The starting design is a nanobody set against a cyanobacterial 2Fe-2S ferredoxin, spanning two helical stretches and a loop.

Target: MTTVRICQHNSCRKQGAAKVLKAFQTLAPDEVSIEPCRCLGHCGNGSMVLVLPDEIWYCRVLPEEVAAIVDRHLIHGQPIKPMLYRKFHPDQN

Starting nanobody: QLQLVESGGGLVQAGGSMRLSCAASRNDGIPLMGWHRQAPGKQRELVAKIFPTYIRYADSVKGRFTISRDNTKNTVYLQMNSLKVEDTAVYYCAAFNILTVETYWGQGTQVTVSS

Here is the predicted structure of the unmutated complex.
């Protein structure tokens, strides 16, 4: 089962993480679990989003980008490489 | 500020067809649109929703209803075939505006299916 965790730590919320969470809750397919979470350890990188079980990390996620993540990644299984957190996904080029 | 204009409701005999339309006042930032309905004495329920390549129907309407969307006009349609008396309800258009991160609702249109 696919789970999306969206960091709601204060620094992520200052970067719009509450709106990112609401967008995922509204747009994601019913089969996908959307969970707020505490600090993921990387809060200096804007709104952080973690997709499980494959451990795909997105950083600096804006609310308007959520639709693309839902369509390409959550529905069609294609992580959006330009949006990945490079620290954990260094092979994006 | 996002406004939804619904049309196409009315009276139809059981077994008949009807097409609902809903136009959104904005052209972008609306990734999800759909239809809900509320029958007398019941709670509002999802009928169908459409996201670019993702469509979901309520089980009670699968195979009879078809949702489609014209993104150039920002308009969603609901084609309702093989209508039953139990489809009688107020049908509401819904749209999610990603820019405000809010769901907006139309005023509703009555669909009445007579036997």
């Amino acid at each position: 089962m696919t789970t999306v965790r969206i960091c709601q730590h204060n620094s992520c919320r200052k970067q719009g993480a509450a709106k990112v969470l609401k967008a995922f809750q509204t747009l994601a397919p019913d089969e996908v679990s959307i969970e707020p979470c505490r600090c993921l350890g990387h809060c200096g990188n804007g709104s952080m989003v973690l997709v499980l079980p494959d451990e795909i990390w997105y950083c600096r996620v804006l609310p308007e980008e959520v639709a693309a993540i839902v369509d390409r990644h959550l529905i069609h299984g294609q992580p959006i490489k330009p949006m990945l957190y490079r620290k954990f996904h260094p092979d994006q080029n | 500020q996002l406004q939804l204009v619904e049309s196409g409701g009315g009276l139809v005999q059981a077994g008949g067809s009807m097409r609902l339309s809903c136009a959104a006042s904005r052209n972008d930032g609306i990734p999800l649109m759909g239809w809900h309905r509320q029958a007398p004495g019941k709670q509002r329920e999802l009928v169908a929703k459409i996201f670019p390549t993702y469509i979901r129907y309520a089980d009670s309407v699968k195979g009879r209803f078809t949702i489609s969307r014209d993104n150039t006009k920002n308009t969603v349609y609901l084609q309702m075939n093989s209508l039953k008396v139990e489809d009688t309800a107020v049908y509401y258009c819904a749209a999610f505006n990603i820019l405000t991160v809010e769901t907006y609702w139309g005023q509703g249109t009555q669909v009445t299916v007579s036997s």

All structures and binding outcomes here come from computation, not measurement. Residues are numbered sequentially along each chain, not by an antibody scheme.

The binder's P31, L32, F51 and F96 gather around target L27. CDR2 extends from the target's acidic D30 and E31 to its D71, I75 and H76, while CDR3 reaches target K19, K22, P63 and E64. This design is the first running best.

## Mutant 1: T53R

What happens when T53R puts a long, positive side chain in CDR2?

The swap is predicted to be severely damaging. Threonine hydrogen-bonds to target D71 and rests against H76, whereas the arginine mutant cannot be placed reliably. Arginine may be too bulky here.

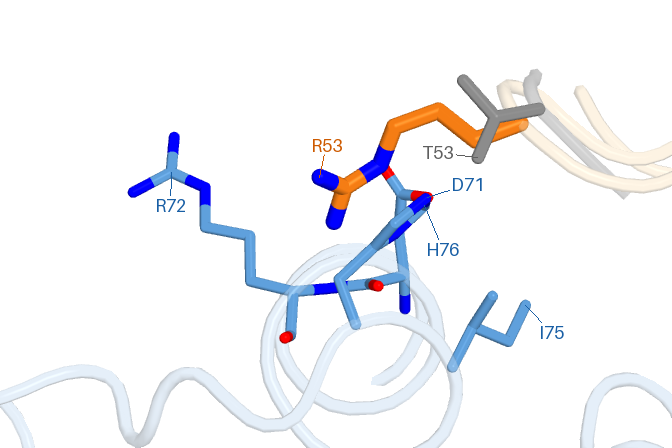
T53R overlaid on the earlier pose near target D71 and H76, with the old side chain gray, the new one orange and target residues blue. Only one of the repeated predictions is pictured each time, with dashes for its possible hydrogen bonds; the discussion ignores those that don't recur across predictions.

## Mutant 2: L32I

Does L32I, an exchange of isomers in CDR1, matter?

The modelled interface deteriorates sharply. Leucine lies against target T26 and L27, and with isoleucine no dependable complex emerges. Branching closer to the backbone probably fits this helix surface poorly.

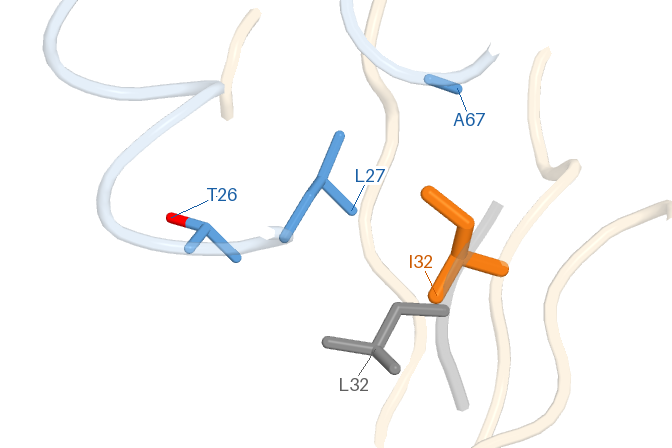
L32I beside target T26, L27 and A67.

## Mutant 3: R56V

How does the design fare when R56V removes a charge from CDR2?

The swap is predicted to be advantageous and joins the running best. Arginine forms salt bridges with target D30 and E31, while valine only grazes D30. However, binder Y54 gains a hydrogen bond to the backbone of target L27. Exposed salt bridges often contribute little, and a shorter side chain may let CDR2 settle better.

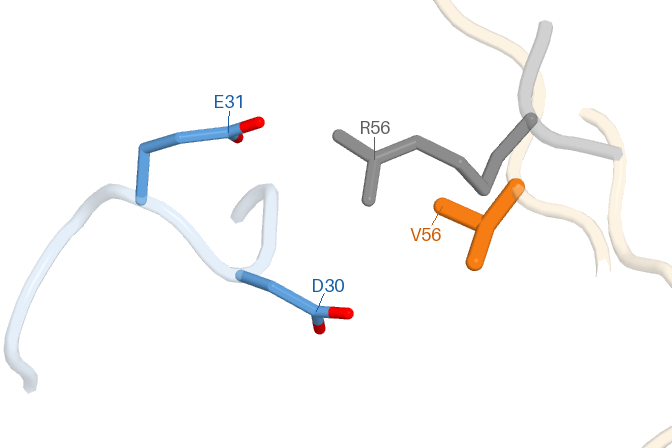
R56V next to target D30 and E31.

## Mutant 4: P31A

What follows when P31A replaces a CDR1 ring with a methyl group?

The modelled interface deteriorates, so proline stays. Proline touches target L27 and A67, but alanine reaches only L27. It may offer too little nonpolar surface.

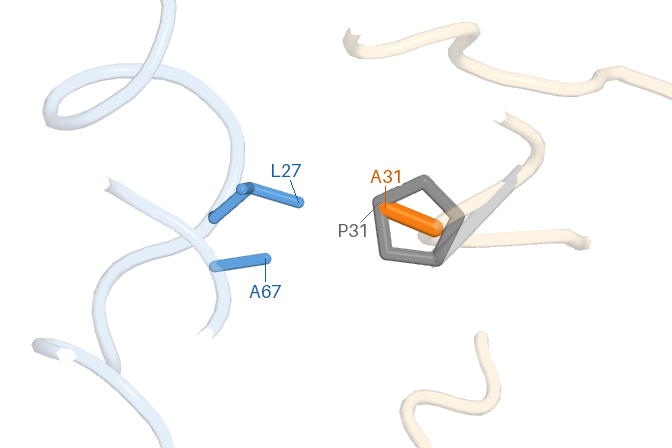
P31A with target L27 and A67.

## Mutant 5: Y54H

Can a different aromatic ring serve in CDR2, as in Y54H?

This swap is predicted to be highly damaging. Tyrosine nestles against target P29 and I75 and hydrogen-bonds to the L27 backbone. The histidine mutant has no trustworthy placement, perhaps because its smaller, more polar ring cannot span those partners.

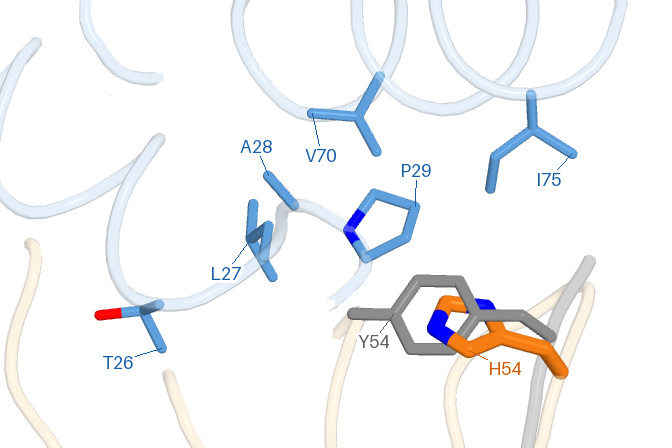
Y54H near target L27, P29 and I75.

## Mutant 6: Y54V

What about Y54V, a compact hydrophobic residue at the same position?

The modelled interface deteriorates greatly, leaving the binder's position uncertain. Valine lacks both the ring that meets target P29 and I75 and a hydroxyl for hydrogen bonding. Hydrophobicity alone seems insufficient, and tyrosine is kept.

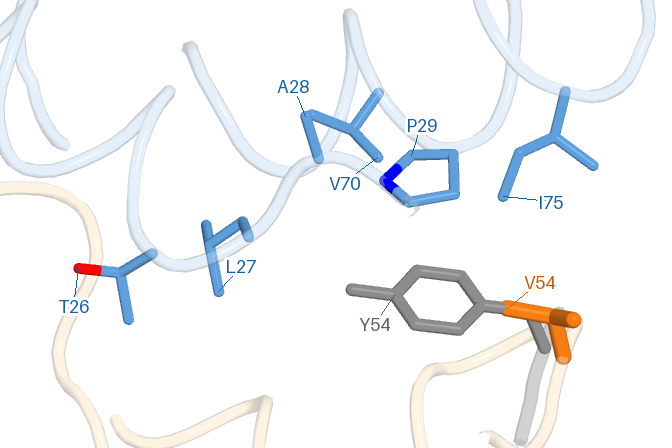
Y54V superimposed on the earlier pose, near target L27, P29 and I75.

## Mutant 7: I98L

What does I98L do by moving a side-chain branch in CDR3?

It is predicted to be very damaging. Isoleucine sits against target P63 and E64, while leucine yields no convincing arrangement. Their sizes match, so shape is the likely cause.

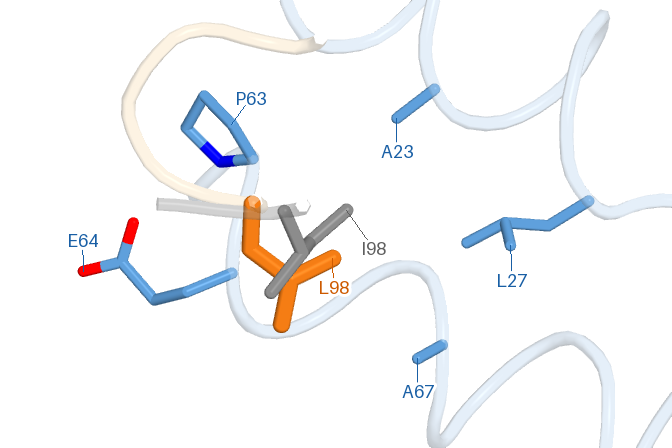
I98L alongside target P63, E64 and A67.

## Mutant 8: P52R

How does P52R, trading a rigid CDR2 residue for a flexible, charged one, turn out?

The modelled interface improves, and this mutant becomes the running best. Proline has no consistent partner, whereas arginine lies along target D71 and forms a salt bridge with it. Reaching D71 may help, as may freeing the backbone from proline.

Nearby, binder Y54 shifts its hydrogen bond from the backbone of target L27 to that of D30. Binder F51 and T53 lose their packing against target L27 and H76, respectively.

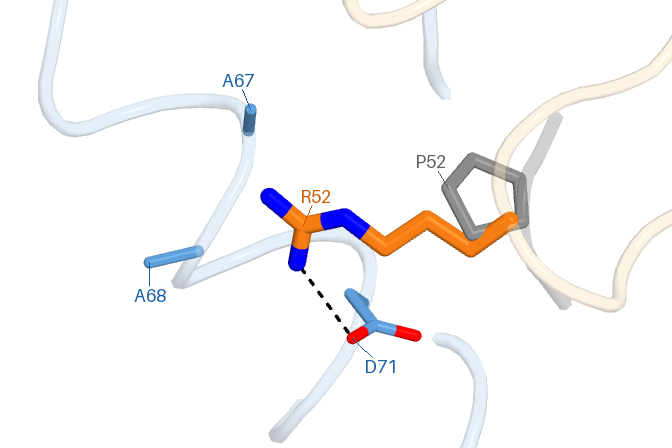
P52R by target A67, A68 and D71.

## Mutant 9: T53S

What is the effect of trimming a methyl group from CDR2 with T53S?

The swap is predicted to be tolerated, with no clear gain, so threonine remains. In the running best it only brushes target H76, and serine does likewise. The methyl appears to contribute little.

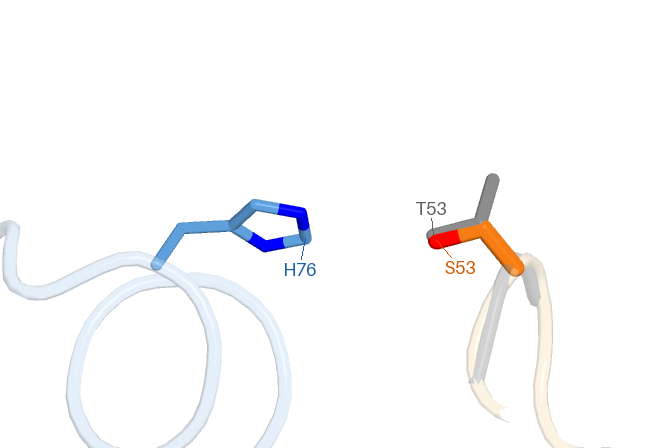
T53S beside target H76.

## Mutant 10: V101F

How does CDR3 respond to the aromatic ring of V101F?

The modelled interface deteriorates severely. Valine fits against target K19, K22 and A23, and its backbone hydrogen-bonds to K22. Phenylalanine gives no reliable pose, possibly because its bulk pushes that backbone away from the helix.

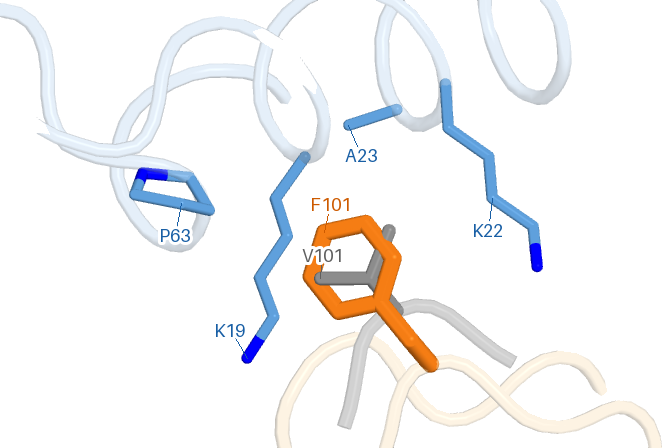
V101F near target K19, K22 and A23.

## Mutant 11: R52V

What happens when R52V makes this CDR2 position short and neutral?

The modelled interface is essentially as good as before, and the running best keeps arginine. Valine loses the salt bridge but still touches target D71, while binder F51 regains target L27. The charge therefore seems dispensable, although the restored contact may be compensating.

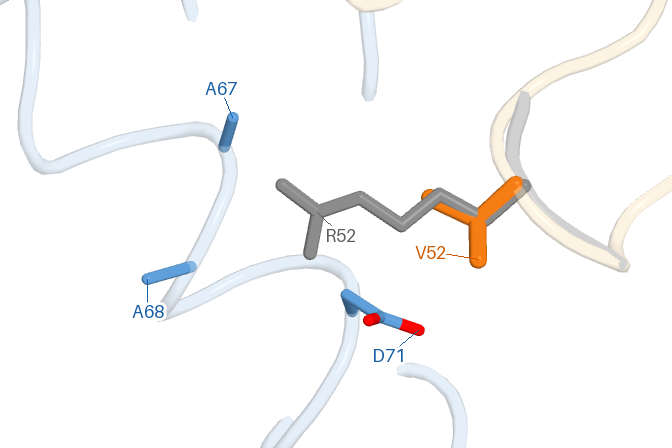
R52V with target A67, A68 and D71.

## Mutant 12: L32E

What comes of adding a negative charge to CDR1 through L32E?

The swap is predicted to be strongly damaging. Leucine contacts target L27, whereas the glutamate mutant finds no well-defined position. Burying a carboxylate against a nonpolar side chain is probably costly.

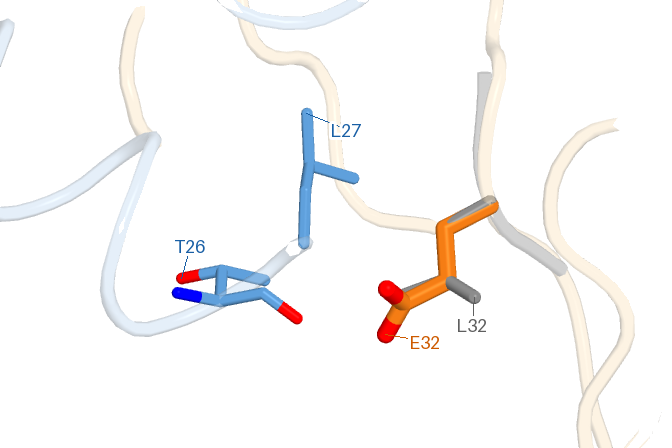
L32E laid over the earlier pose, beside target T26 and L27.

## Mutant 13: F51I

Can an aliphatic side chain replace a CDR2 ring, as in F51I?

Here the modelled interface deteriorates drastically. Phenylalanine covers target A67, V70, D71 and I75, and with isoleucine the complex becomes uncertain. A broad, flat ring plausibly spans these helical turns better than a smaller, branched group.

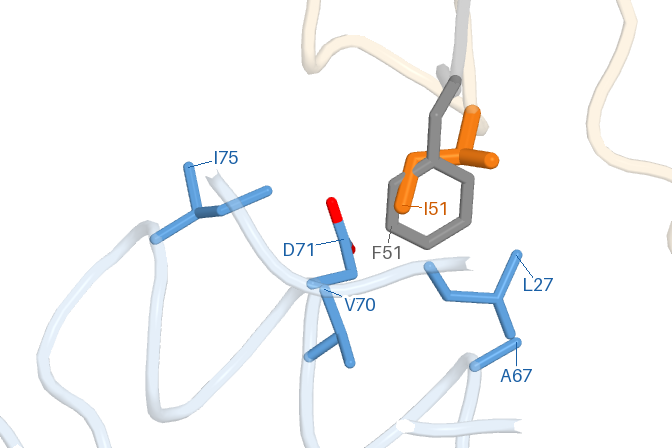
F51I among target A67, V70, D71 and I75.

## Mutant 14: V101Q

How does V101Q, a flexible polar residue in CDR3, compare?

It is predicted to be deeply damaging, with no credible pose to inspect. Valine's contacts with target K19, K22 and A23 likely involve the lysines' hydrocarbon stems and alanine's methyl. Together with V101F, this suggests a site suited to something compact and nonpolar.

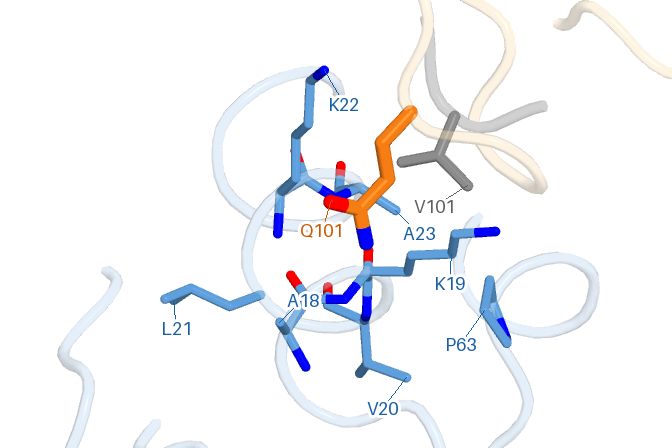
V101Q overlaid on the earlier pose, near target K19, K22 and A23.

## Mutant 15: P31V

What does a branched side chain do in CDR1 with P31V?

The swap is predicted to be advantageous and is carried forward. Valine keeps target L27 but loses A67, and binder F51 again meets target L27. Alanine also loses A67, so that contact cannot explain their opposite outcomes. Valine's greater bulk may support better packing around L27.

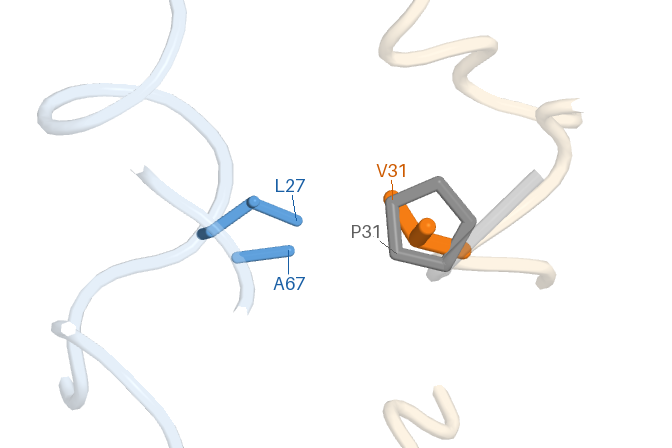
P31V next to target L27 and A67.

## Mutant 16: F96N

What results when F96N exchanges a CDR3 ring for an amide?

The modelled interface deteriorates steeply. Phenylalanine lies across target A23, T26 and L27, while the asparagine mutant cannot be positioned with confidence. A small polar group presumably covers this largely nonpolar patch poorly.

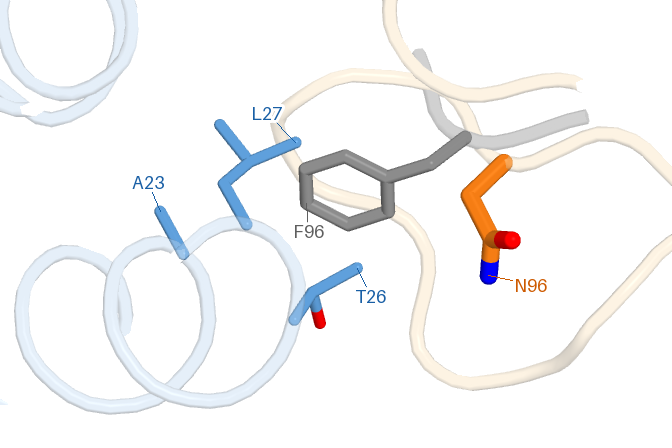
F96N by target A23, T26 and L27.

## Mutant 17: V56Y

Does enlarging a CDR2 side chain with V56Y make a difference?

The swap is predicted to be tolerated without clear benefit, so valine stays. Tyrosine rests against target D30, which valine scarcely reaches. Binder L32 also gains contact with target T26, and binder T53 a hydrogen bond to target H76. These added contacts leave the unchanged outcome unexplained.

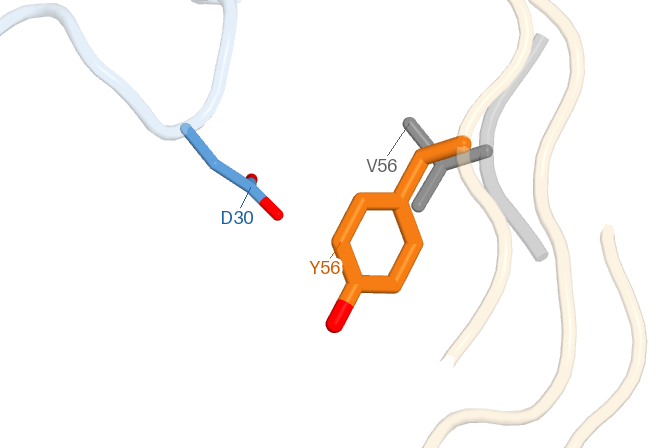
V56Y beside target D30.

## What this target wants

The best design overall carries P31V, P52R and R56V. Its interface is confidently modelled and predicted to be far better than the starting one.

Final nanobody: QLQLVESGGGLVQAGGSMRLSCAASRNDGIVLMGWHRQAPGKQRELVAKIFRTYIVYADSVKGRFTISRDNTKNTVYLQMNSLKVEDTAVYYCAAFNILTVETYWGQGTQVTVSS

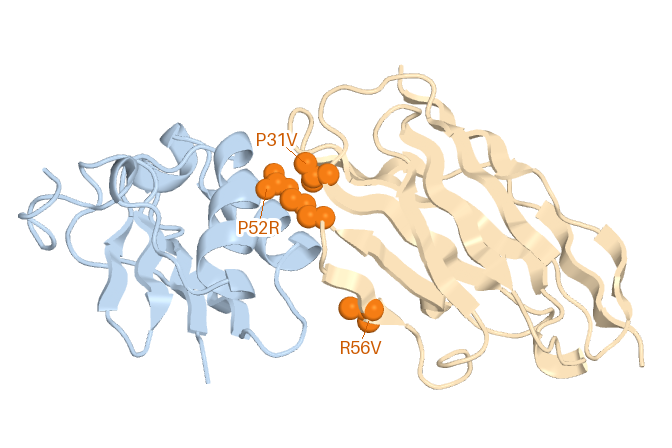
The final complex, with the target pale blue, the binder pale orange and the side chains changed by P31V, P52R and R56V as orange spheres.

The predictions favor a closely fitted hydrophobic cluster around target L27, built from binder V31, L32, F51 and F96. They favor phenylalanine at 51 and 96 to cover the helices, and tyrosine at 54 to bridge target P29 and I75 while hydrogen-bonding to the backbone. In CDR3, isoleucine at 98 suits target P63 and E64, and compact valine at 101 suits target K19 and K22. Binder E102 also forms a salt bridge with K22, though no swap tests its value.

There is more latitude at binder positions 52 (arginine or valine), 53 (threonine or serine) and 56 (valine or tyrosine). The predictions disfavor arginine at 53 or 56 despite the nearby acids, alanine at 31, smaller replacements for the three aromatics, larger residues at 101, and polar groups in the hydrophobic cluster. At 32 and 98, even exchanging leucine and isoleucine is predicted to be very damaging, which suggests that side-chain shape matters more on this surface than charge pairing.